# Side-chain swaps in a minibinder against an Oceanospirillum protein

The surface covered by the binder comprised a helical stretch near the target's N-terminus, neighbouring hydrophobic residues and a loop toward the C-terminus. The target was the methylated-DNA-[protein]-cysteine S-methyltransferase DNA binding domain-containing protein from Oceanospirillum.

Target sequence: MNDSPIPKQVLITSMVAQIPEGRFSTYGRIAALLPETHARQVARVLAQLPAGSTLPWHRVVNSQFKASTFGHCAEQQARLRAEGLLFDQKGRLPKDKVWPESLSTTDTQPEKFCKKISNSET

Starting minibinder, 77 residues: SHEAKEAYIQSLFEQVLRFVAVVLTNNFIYKFMKKVKEEGLGGREARRELRKMGRQFKKDMKKTLRTFMQLVRDYVQ

The two are predicted to dock like this:
Amino acid sequence: MNDSPIPKQVLITSMVAQIPEGRFSTYGRIAALLPETHARQVARVLAQLPAGSTLPWHRVVNSQFKASTFGHCAEQQARLRAEGLLFDQKGRLPKDKVWPESLSTTDTQPEKFCKKISNSET
Amino acid sequence: SHEAKEAYIQSLFEQVLRFVAVVLTNNFIYKFMKKVKEEGLGGREARRELRKMGRQFKKDMKKTLRTFMQLVRDYVQ
Repeated sequence: MNDSPIPKQVLITSMVAQIPEGRFSTYGRIAALLPETHARQVARVLAQLPAGSTLPWHRVVNSQFKASTFGHCAEQQARLRAEGLLFDQKGRLPKDKVWPESLSTTDTQPEKFCKKISNSET
Repeated sequence: SHEAKEAYIQSLFEQVLRFVAVVLTNNFIYKFMKKVKEEGLGGREARRELRKMGRQFKKDMKKTLRTFMQLVRDYVQ
């Protein structure tokens, strides 16, 4: 077992990459899945992505489920619409499309259930 | 050296994958349990559904492996 810390940039980008097409998450939700991570750090990493990045940064929005900046708002909204996400009258994404569906990283007994699932999946 | 860099990339990739797999597995469990509850699946039906959803989950994980490696490489560079 290696105790070396995983760089925040790698953790954040790896988690954002998992957001399925047609779903979205928030800066706070992504941060809640990661150790000692804050929404501000998630936003910073995504803002610093190089031009041409294929990371689905557009799938991460603010806590109100709205595109987060007017400078990129139109592009972000267009990409989300292309994936089938419908904005309401206030510009908010639908709650039932948020990812992950549950924030519980301590599901009742995740290690026990993970072991059961792993055996079933082989 | 090139070999040291590649070893670091591989080690980091494996660590990231293990961490993300826990998150994805927890979300998979949640979705499965919710489906069982909402559709009232019995034991045999629940096992059949688990196998179906698990096959799709495995396919989805395989599709992301290349992406994870590239993210790690981009970071190291």

All structures and outcomes were computed rather than measured, and real binding may differ.

Binder helix 1 ran from target I6, V10 and L11, past M15, Q18 and L33, to the target's W99–S102 loop and the tail beyond. Helix 2 lay against target residues including P7, Q9, V10, T13 and Q18. Each candidate was made from, and compared with, the best design so far, called the parent. Swaps always refer to the binder.

## V23A and F32H

Neither the parent nor the V23A/F32H candidate was predicted to be the better binder, and the parent was kept. In helix 1, the smaller A23 still reached target M15 and L33, while position 32 had no steady contact before or after. Binder L24 lost target Q18, at no evident net cost.

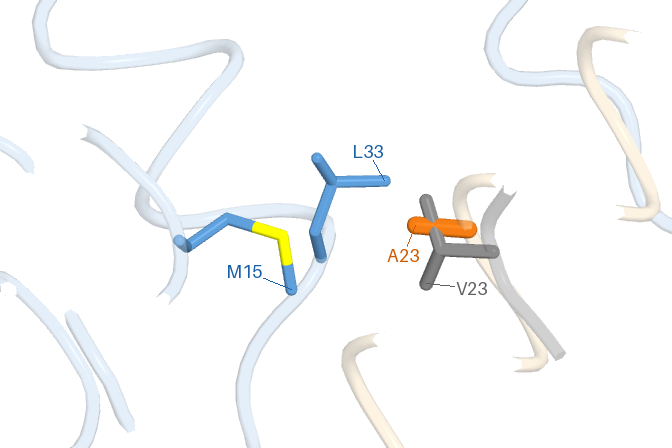
V23A beside target M15 and L33, with the old side chain gray, the new one orange and target residues blue. Only one of the repeated predictions is pictured each time, with dashes for its possible hydrogen bonds; the text follows the consensus of the predictions, so the two can differ.

## Y30N

Under Y30N, predicted binding was far worse, and the swap was dropped. Y30 in helix 1 had rested on target E101 and S102, whereas the candidate could not be placed confidently. Asparagine presumably lacked the broad surface that the ring offered this loop.

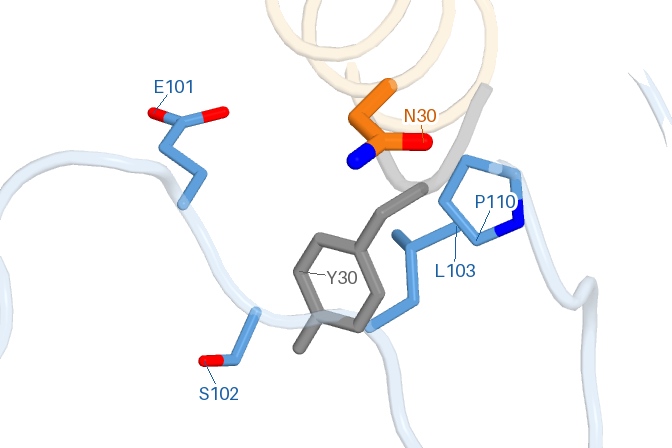
Y30N with target E101, S102, L103 and P110.

## Q15F and I29L

Were the binder to take on Q15F and I29L, the expected result would be a large loss of binding, so the parent stood. In helix 1, Q15 had touched target I6, and I29 had met target F113 and I117. No reliable complex emerged, and the two effects could not be separated.

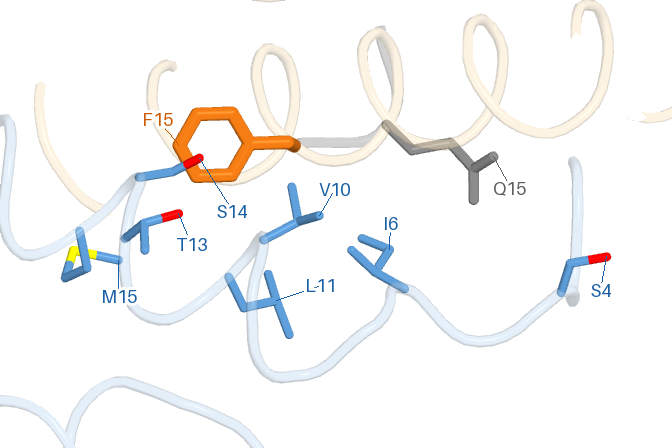
Q15F, laid onto the parent's pose, near target S4, I6, V10 and L11.

## L12K and L50D

With L12K and L50D, the modelled complex seemed far more loosely bound, and both were discarded. L12 in helix 1 had grazed target I6, P7 and V10, while L50 in helix 2 had no steady target contact. The candidate's placement was uncertain. Charge beside a hydrophobic patch, or aspartate destabilizing a helix, could have been responsible.

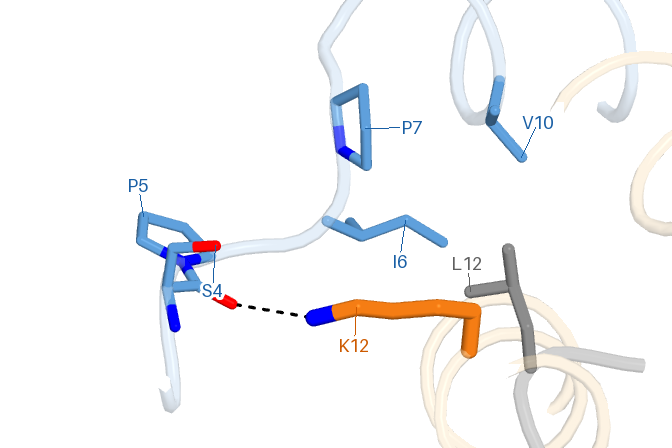
L12K with target I6, P7 and V10.

## K31R

K31R left the design an equally good binder in the prediction, and the parent stayed. Both side chains lay against target E101 from helix 1, but arginine added a salt bridge. That pairing brought no clear benefit, perhaps because water competes well for surface charges.

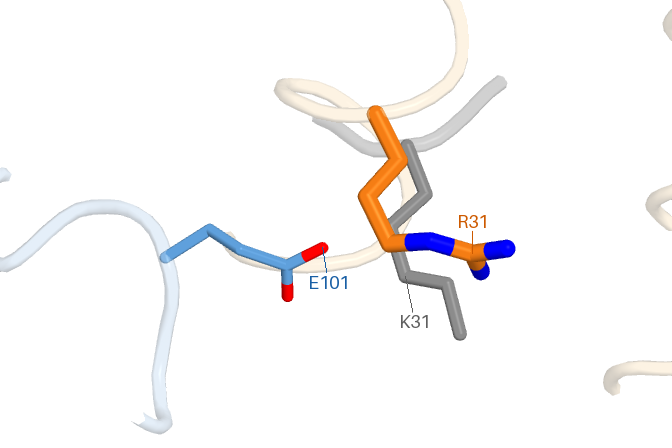
K31R beside target E101.

## V16I and Y30V

Of the parent and the V16I/Y30V candidate, the better predicted binder was by far the parent. In helix 1, V16 had contacted target V10, and Y30 target E101 and S102. The candidate had no dependable pose. This echoed Y30N, although V16I may also have contributed.

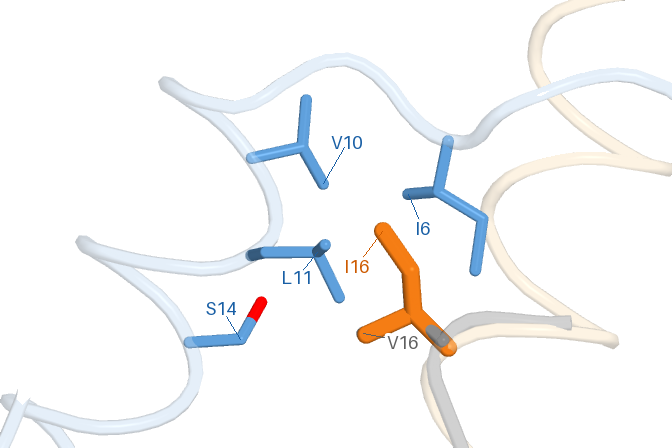
V16I, laid onto the parent's pose, with target I6, V10, L11 and S14.

## N27K

Under N27K, computed binding was far worse, and the swap was rejected. N27 in helix 1 had sat against target P100 and hydrogen-bonded to both backbone and side chain of target E101. With lysine, no convincing arrangement was found. Its charge complemented glutamate, but it probably could not reproduce the short amide's bonding geometry.

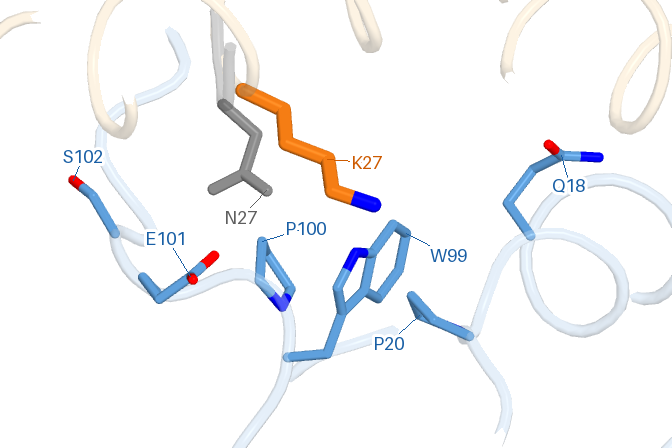
N27K, laid onto the parent's pose, with target W99, P100, E101 and S102.

## L12F

With L12F, the predicted complex seemed more loosely bound, so leucine remained. The ring turned a glancing helix 1 contact into real packing against target I6 and V10. However, binder Y75 lost target Q9 and V10, and binder L71 lost target L55, suggesting that the added bulk disturbed helix 2.

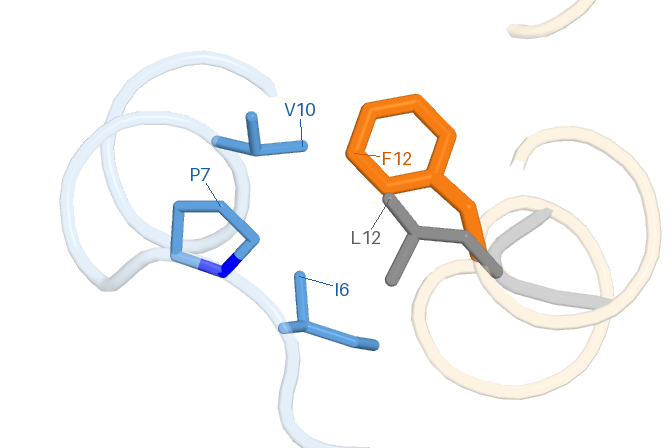
L12F with target I6, P7 and V10.

## Q15Y

Q15Y left the design a weaker predicted binder and was not kept. Tyrosine touched target I6 as glutamine had, but the binder shifted. Despite some new contacts along helix 1, F19 lost target L11 and L24 lost target Q18. Accommodating the ring may have compromised the wider fit.

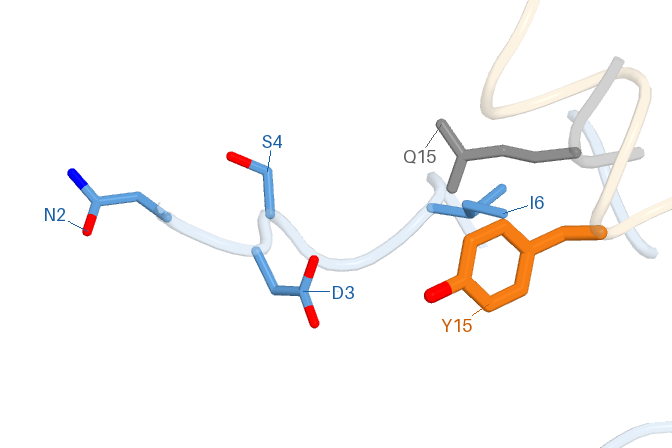
Q15Y with target N2, D3, S4 and I6.

## N27A and Y30A

Taking on N27A and Y30A resulted in a large predicted loss of binding, and the parent was retained. The swaps removed helix 1 side chains that had held target P100, E101 and S102, and the pose became uncertain. This agreed with the earlier single swaps at both positions.

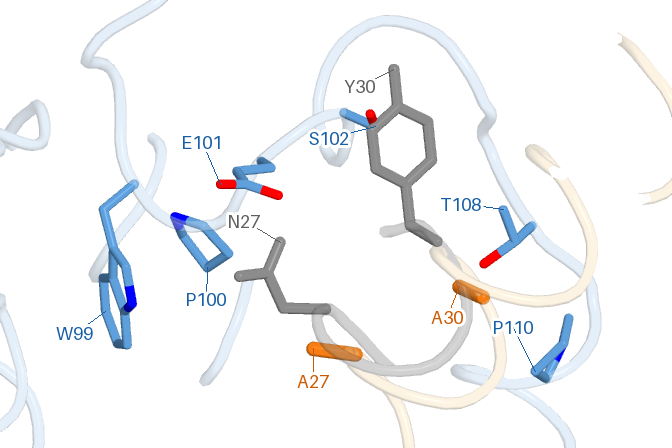
N27A and Y30A with target W99, P100, E101 and S102.

## V22K and L71I

Between the parent and the V22K/L71I candidate, the better predicted binder was the candidate, which became the parent. In helix 2, I71 kept target T13 and exchanged target L55 for S14. Position 22 in helix 1 had no steady contact either way. Altered packing or a more polar surface might have helped, but neither swap was isolated.

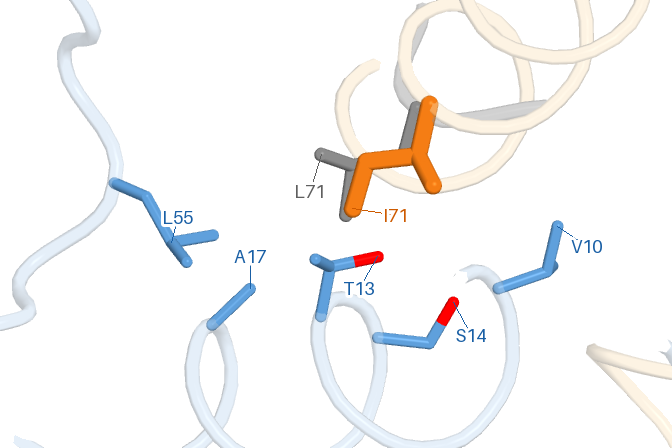
L71I with target V10, T13, S14, A17 and L55.

## L24F

Under L24F, modelled binding was worse, and leucine was kept. L24 in helix 1 had spanned target Q18 and W99, whereas phenylalanine reached only Q18. The flat ring apparently fitted this space less well than a branched aliphatic chain.

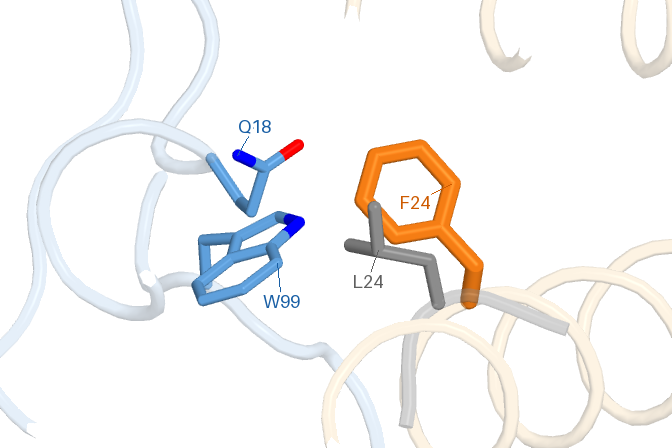
L24F with target Q18 and W99.

## N26K

When the binder took on N26K, the result was a large improvement in predicted binding, and the swap was carried forward. In the parent, N26 of helix 1 had contacted target T105 and hydrogen-bonded to target T108 and the S104 backbone. Lysine only brushed target S102, but binder N27 gained packing and a hydrogen bond there. Releasing the tail may have let the loop settle against N27.

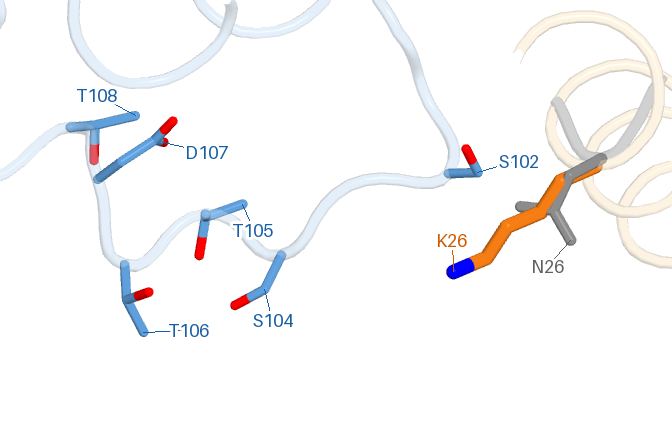
N26K with target S102, S104, T105 and T108.

## Y75Q

With Y75Q, the computed complex seemed much more loosely bound, and tyrosine stayed. Y75 in helix 2 had covered target P7, Q9 and V10. Glutamine hydrogen-bonded to target Q9 and reached T13 but gave up P7, while binder T64 and I71 also lost packing. The new bond evidently did not compensate for the ring.

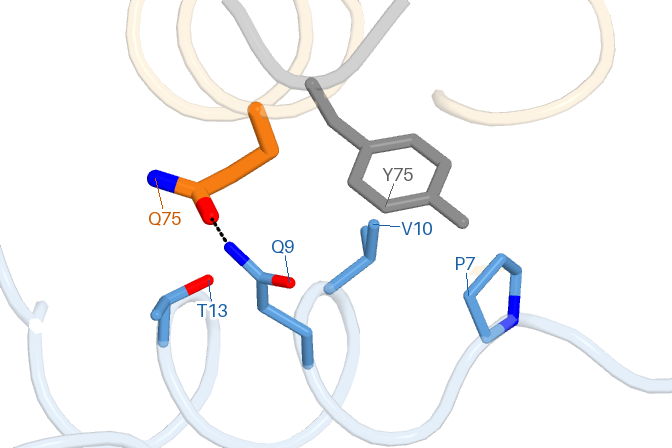
Y75Q with target P7, Q9, V10 and T13.

## F19I

F19I left the design a stronger predicted binder and entered the parent. This helix 1 position lay against target L11 and P35 both before and after, so the contacts did not explain the gain.

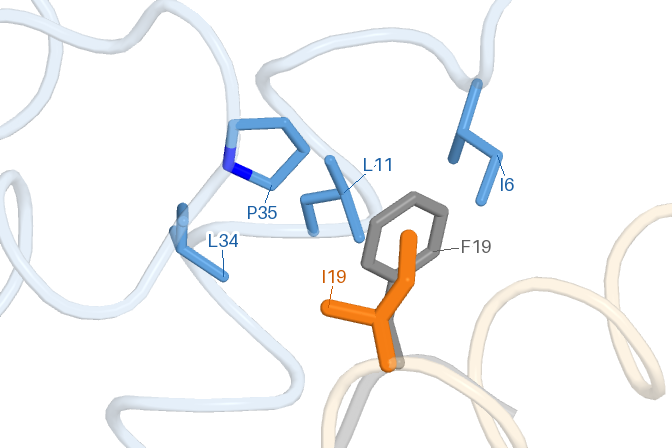
F19I with target I6, L11, L34 and P35.

## K31R and L65K

Of the parent and the K31R/L65K candidate, neither was expected to bind better, and the parent was unchanged. R31 again formed a salt bridge with target E101. Position 65 in helix 2 made no lasting target contact with either side chain.

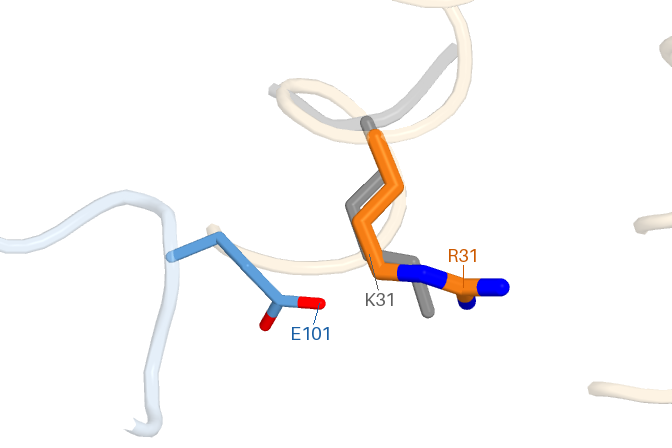
K31R with target E101.

## K31R and F68I

Under K31R and F68I, predicted binding was better, and both were adopted. R31 paired with target E101. In helix 2, I68 only skimmed target S14 and Q18, where phenylalanine had packed, and binder V20 moved from target M15 onto those residues. The earlier neutral results with K31R pointed toward F68I, perhaps through making room for V20, but F68I was never tried alone.

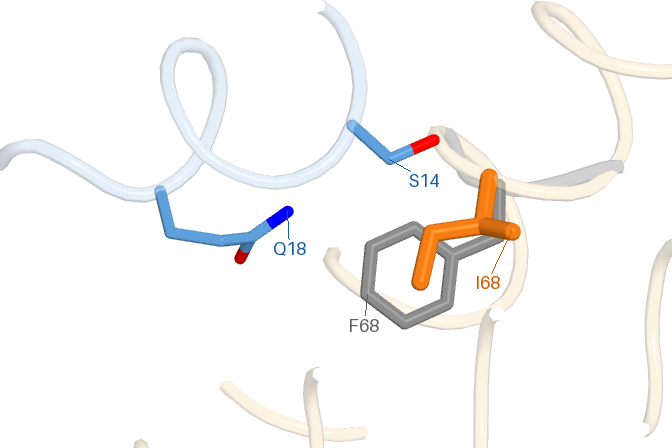
F68I with target S14 and Q18.

## The design with F19I, V22K, N26K, K31R, F68I and L71I

This last candidate was the best overall, with a confidently modelled interface and far better predicted binding than the start.

Final sequence: SHEAKEAYIQSLFEQVLRIVAKVLTKNFIYRFMKKVKEEGLGGREARRELRKMGRQFKKDMKKTLRTIMQIVRDYVQ

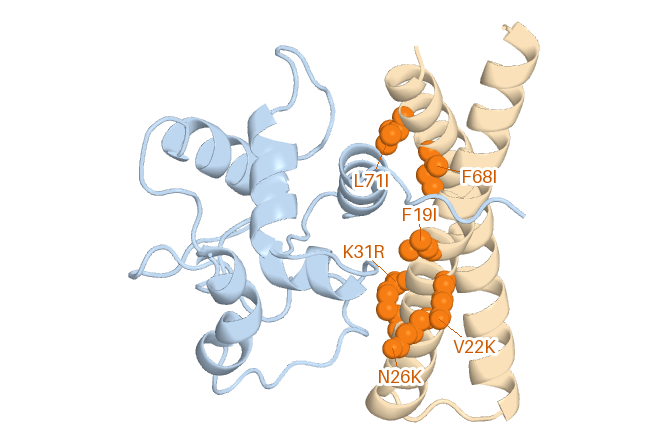
The final complex, with the target pale blue, the binder pale orange and side chains that differ from the start as orange spheres.

At the target's P100–S102 loop, the predictions favored a short hydrogen-bonding amide at binder position 27 and tyrosine at 30. Every candidate that replaced either fared far worse. Lysine was much preferred to asparagine at 26, despite giving up bonds to the target's tail, while lysine and arginine served about equally at 31.

Across the target's N-terminal region and adjoining hydrophobic surface, the predictions favored mostly moderate aliphatic side chains: binder L12 on target I6, P7 and V10, binder I19 on target L11 and P35, and binder L24 between target Q18 and W99. Binder V20, V23, T64 and I71 added packing, although their individual contributions were not established. Binder position 75 favored a ring over glutamine against target P7, Q9 and V10.

The changes to avoid, by these predictions, were replacing binder N27, Y30 or Y75 and placing aromatic bulk at 12, 15, 19 or 24, and possibly 68. An added hydrogen bond or salt bridge was not enough by itself to improve expected binding.